# Fitting a nanobody to an Alkalimonas cyclotransferase

How can a binder cover a surface that mixes greasy and polar chemistry? At this site on an AIG2-like gamma-glutamyl cyclotransferase from Alkalimonas, aromatic rings lie among glutamines, glutamates and backbone groups. Burying a ring is generally favorable, but burying a polar group costs energy unless it finds a partner.

The target, possibly one domain of the protein: MVSLTLWLLWLWWPAPFFFTPDESVEYQQPSYQLFAYGTLRNRFVRKLVTGGDVKVTVDELAGFEREGLNIVANEAAVTVGVRMQVSKRQMQRLDRYERLGLRYCRFQVFLTSGEQAWVYQRLNGEGCEQQQQ

The starting nanobody: QVQLAESGGGLVQPGGSLRLSCSASGGISLNYAVGWYRQAPGKQRELVASITSFGGRRTNYADSVKGRFTISRDNVEKRVYLEMNNLKPEDTAVYYCNALNRYNSYWGQGTQVTVSS

This is the structural model for those sequences.
Amino acid sequence: MVSLTLWLLWLWWPAPFFFTPDESVEYQQPSYQLFAYGTLRNRFVRKLVTGGDVKVTVDELAGFEREGLNIVANEAAVTVGVRMQVSKRQMQRLDRYERLGLRYCRFQVFLTSGEQAWVYQRLNGEGCEQQQQ
Amino acid sequence: QVQLAESGGGLVQPGGSLRLSCSASGGISLNYAVGWYRQAPGKQRELVASITSFGGRRTNYADSVKGRFTISRDNVEKRVYLEMNNLKPEDTAVYYCNALNRYNSYWGQGTQVTVSS
């Protein structure tokens, strides 16, 4: 109960249910692949955020080190996580959950398996396009 | 229309070499992340090599091609290359260039590489 209550308060502040990513974000594809290294590795969190029982596969992202709910560049590091296939609507829900453009950026990567996936990284204050340098 | 164009494929004998080239039109940048994939008949497409600018400047290779293939990028010519040495019959496939950006993944039409004696 305390954990659920705190998690619900986190959802309301800064009100993620009403958050809308910038209009330049386009959802042209019917499905997307995501690599998750944080809270979305938890099946319960994943089900609540996406609204479905999304299955995952273990995979790795080379060149990044996990720091809490973030990843930072480190050529010698490998971050272990899970990849998942989500629908267009589920991707929109994930972008709201992560507050894309406000708290997190996302970019595409090649995973160690050879799969292509989107990954979220915390915004560092410079804007998402500059952060990928 | 936005396209990637592969070139440099062909027929070569085992032990030979080829250099594949990937270029982009229509505003696609090759500066972020580019991968070379191959697909043999009846098999799934596999990543052969990649070059990225995230996580530091980084190249990666499939185990089956390490030491034989080299991926590189020429920022002046705005091209990405795959130099393939010591080619083997199992390298026979259609090779595709793939470029990633923030929002999309772009593919070329492919170039045939055939290794046969």

All structures and outcomes here are computer predictions, not measurements. Numbering is sequential along each chain, not an antibody scheme. Each variant is made from, and compared with, the best design so far, called the incumbent. Replaced residues belong to the binder, whose three variable loops are CDR1, CDR2 and CDR3.

## S53->N, R58->I, N104->G

Problem: What follows from S53->N and R58->I in CDR2, with N104->G in CDR3?

Solution: The variant ranks better and becomes the incumbent. R58 lies against target A62 and hydrogen-bonds to the E75 backbone; I58 instead packs on G63 and F64, plausibly a better match for a nonpolar side chain. Position 53 still has no steady partner, and G104 keeps the backbone bond to target Q108. This comparison cannot divide the credit.

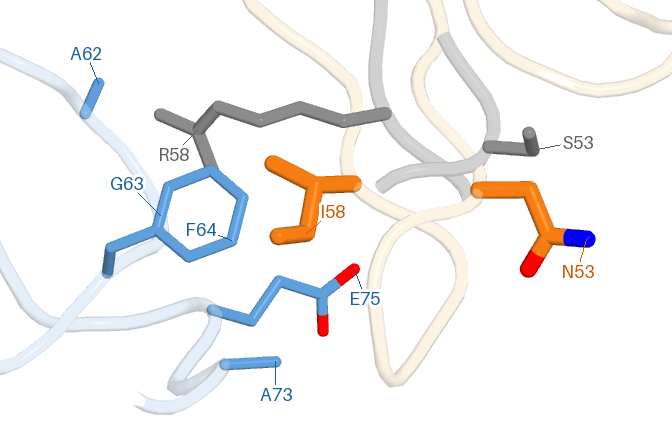
R58->I and S53->N near target A62, G63, F64 and E75, with old side chains gray, new ones orange and target residues blue. The close-ups each come from a single predicted structure, whose polar contacts are dashed; the text goes by what most predictions agree on, which may be fewer bonds.

## S29->D, S50->N, F54->Q

Problem: How does the binder take S29->D in CDR1, with S50->N and F54->Q in CDR2?

Solution: It ranks worse. F54 rests against target F64, F107 and Q121, whereas Q54 moves to V109 and bonds to the F110 backbone. Lost aromatic packing may outweigh that bond. N50 still meets target F110, and position 29 remains unengaged.

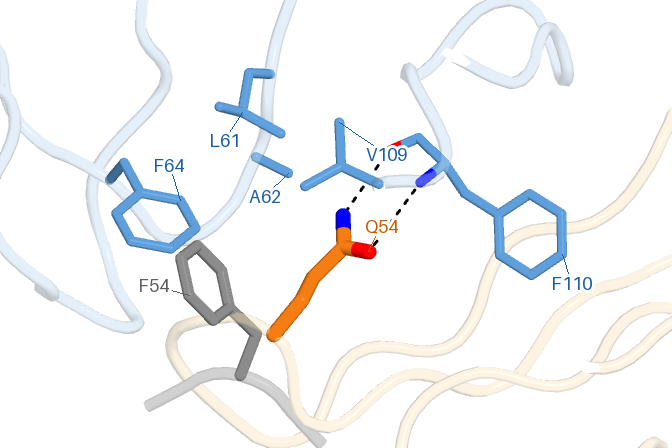
F54->Q near target F64, V109 and F110, with the old binder overlaid on the new pose.

## Y32->H, L100->H, N101->Y

Problem: What if CDR1 takes Y32->H while CDR3 takes L100->H and N101->Y?

Solution: This is expected to hurt greatly. In the incumbent, Y32 and N101 hydrogen-bond to target Q108, and L100 covers Q108, V109, F110 and Q116. The variant has no reliable placement, so its contacts cannot identify a culprit.

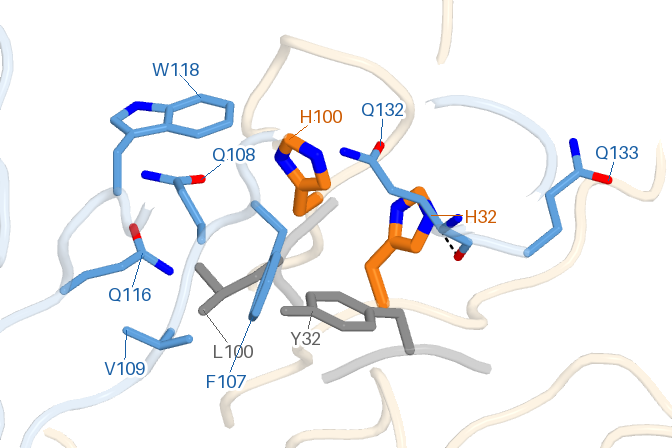
L100->H and Y32->H with target Q108, V109 and Q116.

## Y32->F, G56->N, L100->Y

Problem: Where do Y32->F, G56->N and L100->Y, one in each loop, leave the design?

Solution: Its rank is about unchanged. F32 lacks the hydroxyl that bonds to the target Q108 backbone, and N56 only grazes A73. Y100 trades V109 and F110 for A117 as the pose shifts. New contacts, including a bond from binder N53 to target Q108, may offset the losses.

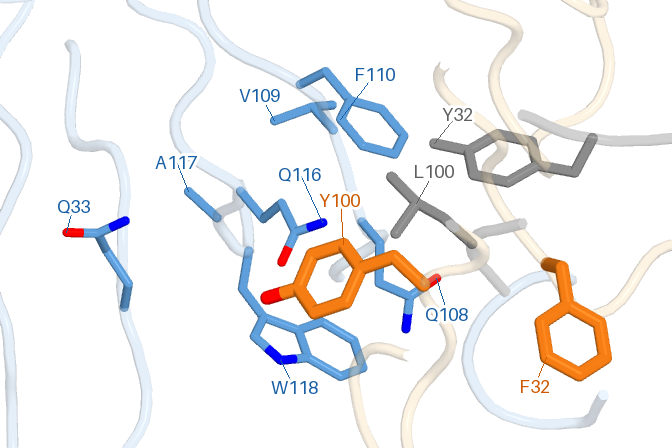
L100->Y and Y32->F near target Q108, F110 and A117.

## T52->H, G55->R

Problem: What comes of enlarging two CDR2 residues through T52->H and G55->R?

Solution: The pair is expected to help and is carried forward. T52 only brushes target F110, but H52 packs on V109 and F110 and bonds to the F110 backbone. Histidine's polar ring seems suited to doing both jobs. R55 also reaches target N124, so either replacement could contribute.

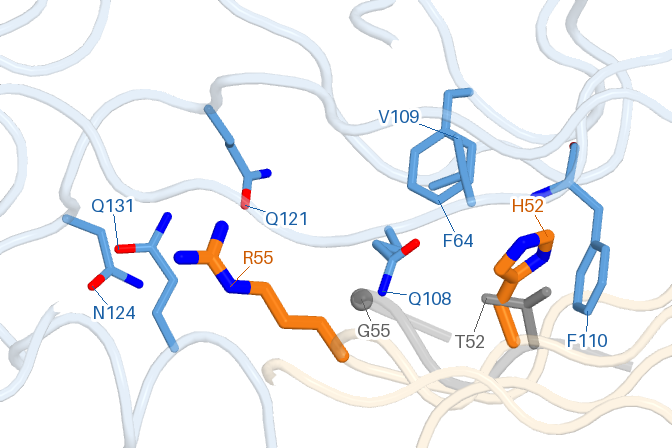
T52->H and G55->R near target V109, F110 and N124.

## I58->R

Problem: What happens when I58->R restores the original CDR2 residue?

Solution: The design ranks far worse. I58 touches target G63, A73 and E75, while R58 keeps only E75, without a salt bridge. This lone replacement shows isoleucine is favored here, probably because it fits the small nonpolar patch better than a long, charged chain.

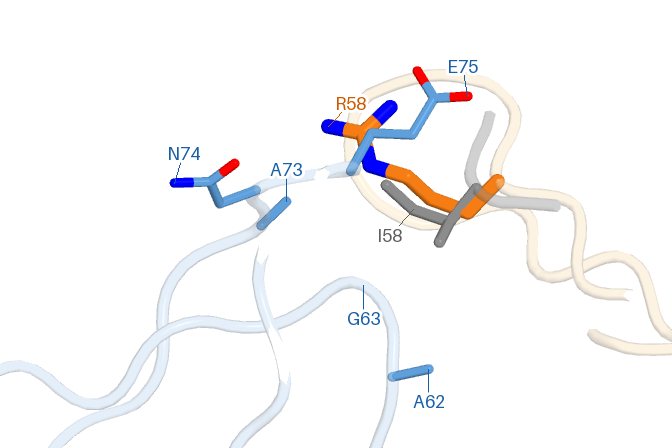
I58->R beside target G63, A73 and E75.

## A33->L, V34->L

Problem: How do the neighboring CDR1 replacements A33->L and V34->L fare?

Solution: They are expected to hurt badly. A33 sits against target F110, but L33 contacts Q108 instead, and binder G104 loses its backbone bond to Q108. Position 34 skims F110 either way. Crowding at 33 is a plausible, unisolated cause.

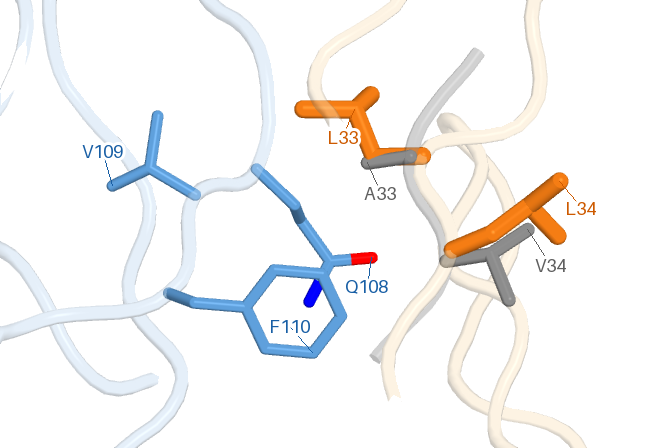
A33->L and V34->L beside target Q108, V109 and F110.

## G35->M

Problem: What does G35->M do at the end of CDR1?

Solution: The rank falls sharply. G35 lies just within reach of target F110; M35 has no steady partner, and the binder adopts a different pose. The original arrangement probably lacks room for methionine.

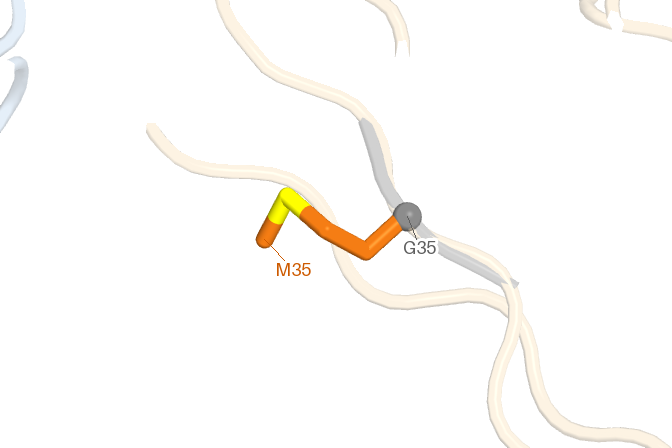
G35->M, with the old binder overlaid on the new pose and no target residue close enough to draw.

## Y32->P, L100->F, G104->A

Problem: What results from Y32->P in CDR1, with L100->F and G104->A in CDR3?

Solution: Little difference is expected. P32 packs on target Q108, where Y32 only grazes Q132. F100 exchanges V109 for A117, and A104 loses the backbone bond to Q108. Binder H52 moves its bond from target F110 to Q108, so rearrangement may compensate.

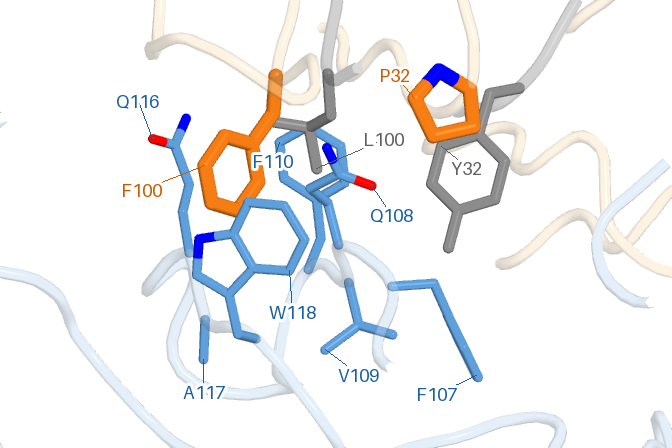
L100->F and Y32->P near target Q108, F110 and A117.

## N53->R, F54->Y, R55->K

Problem: How does CDR2 respond to N53->R, F54->Y and R55->K?

Solution: The variant ranks level with the incumbent. Y54 keeps target F64, leaves F107, reaches A73 and Q132, and bonds to Q121. K55 swaps N124 for a backbone bond with Q133, while position 53 stays peripheral. The new bonds bring no evident net gain.

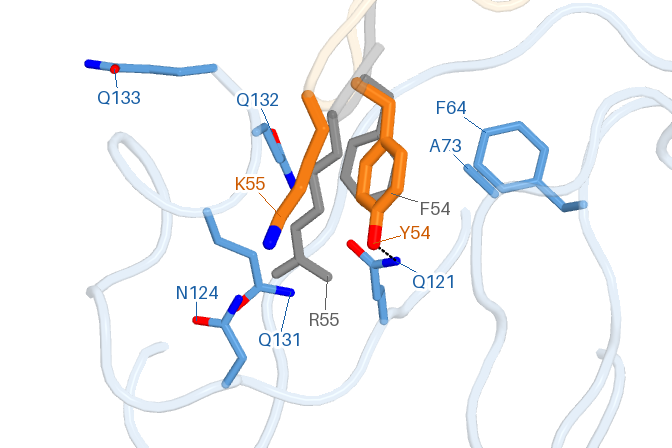
F54->Y and R55->K near target F64, Q121 and Q133.

## F54->I

Problem: What is the effect of F54->I alone in CDR2?

Solution: It is expected to be roughly neutral. I54 gives up target Q121 but retains F64 and F107. Nonpolar contact with these rings apparently does not require another ring.

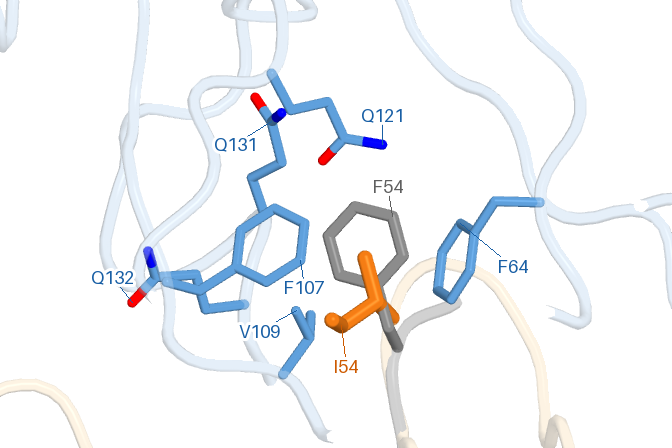
F54->I near target F64, F107 and Q121.

## N31->I

Problem: What about N31->I, which makes a polar CDR1 residue nonpolar?

Solution: This ranks better and gives a new incumbent. Neither side chain steadily touches the target, so direct contact does not explain it. Neighboring Y32 gains packing on target W118, suggesting an effect through loop shape.

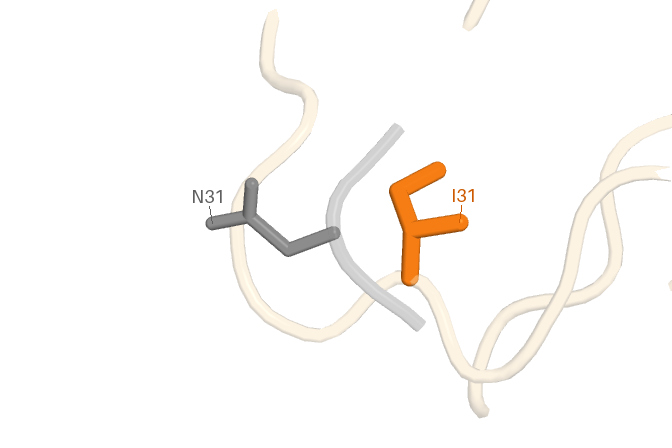
N31->I, with the old binder overlaid on the new pose and no target residue near enough to show.

## S50->F, I58->A

Problem: What happens when S50->F enlarges one CDR2 residue and I58->A shrinks another?

Solution: The combination is expected to hurt. A58 keeps target G63 but loses A73 and E75. F50 meets F110 as serine does, yet binder H52 no longer packs on F64 or F110. Both lost reach and crowding are plausible.

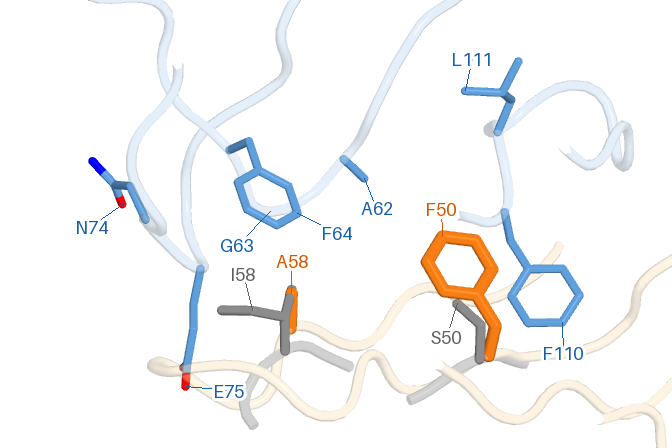
I58->A and S50->F near target G63, E75 and F110.

## N53->D, R55->G, I58->V

Problem: How do N53->D, R55->G and I58->V play out in CDR2?

Solution: Together they rank worse. V58 retains target G63 and E75 but misses A73, perhaps being too short. Positions 53 and 55 are marginal before and after. Binder Y32 also leaves target W118, and N101 loses its bond to Q108, so the cause may be distributed.

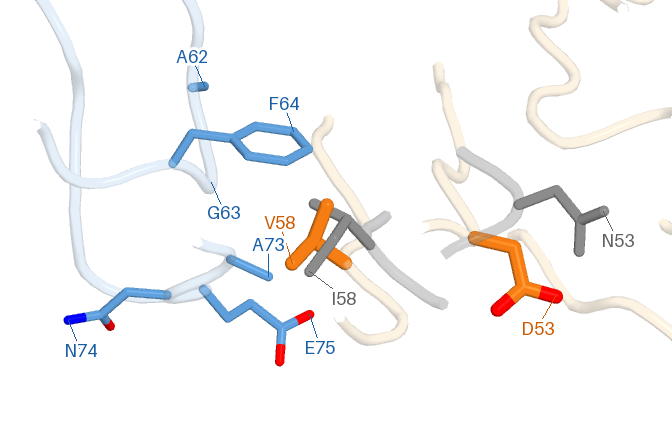
I58->V and N53->D with target G63, A73 and E75.

## L100->Y, N101->Y

Problem: What do adjacent tyrosines, L100->Y and N101->Y, bring to CDR3?

Solution: A large loss is expected. Y100 trades target V109 for A117, Y101 loses the backbone bond to Q108, and the pose shifts. Y100 appears in an earlier neutral variant, whereas both variants with Y101 rank far worse. That implicates position 101, perhaps through loop geometry, without isolating it.

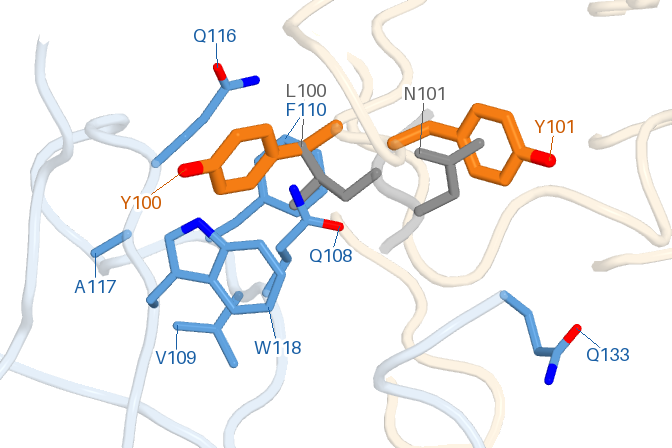
L100->Y and N101->Y near target Q108, V109 and A117.

## Y32->N, H52->F, Y103->N

Problem: What follows from Y32->N in CDR1, H52->F in CDR2 and Y103->N in CDR3?

Solution: The design ranks worse. N32 abandons tyrosine's contacts with target F107, Q108 and W118. F52 keeps V109 and F110 but loses F64, and its ring cannot make histidine's hydrogen bond. Either loss could matter; position 103 hardly touches the target in either form.

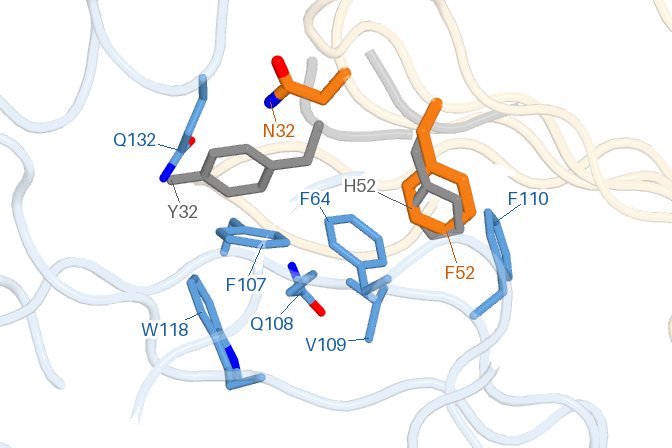
H52->F and Y32->N near target F107, F110 and W118.

## V34->K, R57->E

Problem: How do the charge changes V34->K in CDR1 and R57->E in CDR2 fare?

Solution: The rank barely moves. Before and after, position 34 only brushes target F110 and position 57 only brushes E75. Neither charge seems engaged enough to matter.

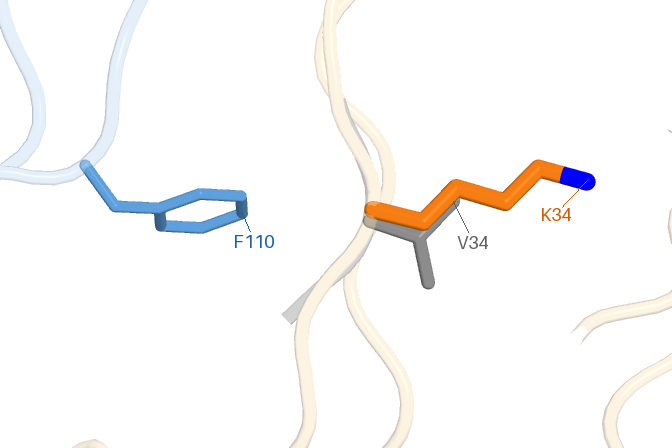
V34->K beside target F110.

## Y32->H, I58->L, Y103->F

Problem: What comes of Y32->H in CDR1, I58->L in CDR2 and Y103->F in CDR3?

Solution: These are expected to hurt. H32 keeps target F107 and bonds to the Q108 backbone but loses W118. L58 exchanges G63 for F64, binder T59 loses its bond to target E75, and F103 stays peripheral. Side-chain shape may matter even where the chemistry is similar.

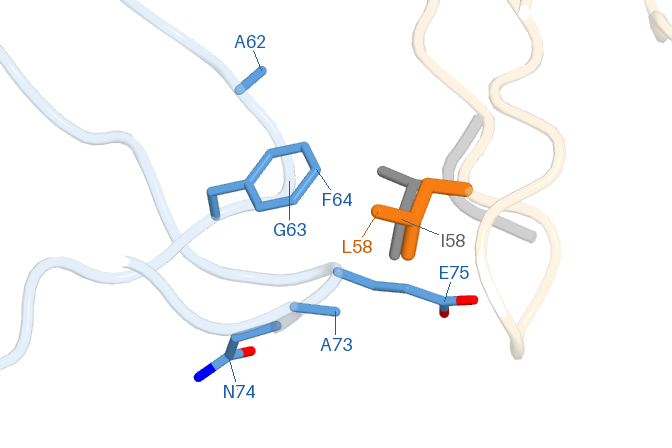
I58->L near target G63, F64, A73 and E75.

## What this target wants

The best design carries N31->I, T52->H, S53->N, G55->R, R58->I and N104->G. It ranks far better than the start, with a confidently predicted interface.

Its sequence: QVQLAESGGGLVQPGGSLRLSCSASGGISLIYAVGWYRQAPGKQRELVASIHNFRGRITNYADSVKGRFTISRDNVEKRVYLEMNNLKPEDTAVYYCNALNRYGSYWGQGTQVTVSS

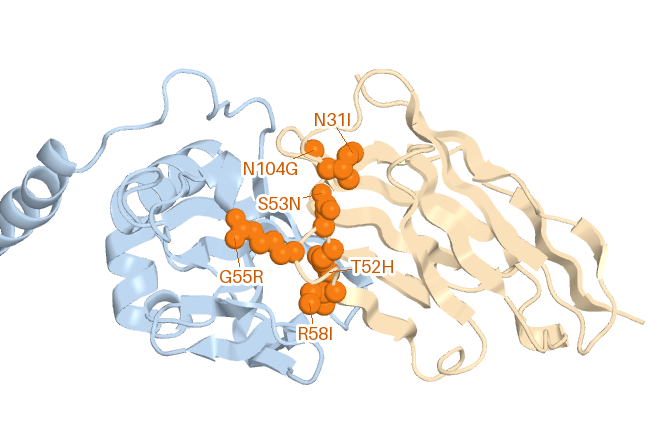
The final complex, with the target pale blue, the binder pale orange and side chains differing from the start as orange spheres.

The predictions favor enclosing target F110 with small A33 and S50, framework Y37 and L47, and H52, whose ring both packs and bonds to backbone. L100 covers the same strand, and aromatics there appear tolerable. Around it, binder Y37, N98 and S105 hydrogen-bond to target Q116, the backbones of N101 and G104 bond to Q108, and R102 forms a salt bridge with E129.

Toward target F64 and F107, the predictions favor a hydrophobic residue at 54, aromatic or not. At 58 they favor isoleucine, clearly over arginine and more tentatively over alanine, valine and leucine. I31 is favored too, perhaps by setting Y32 against target W118.

They disfavor methionine at 35 and, judging from combined replacements, bulk at 33, tyrosine at 101, and giving up Y32 once I31 is present.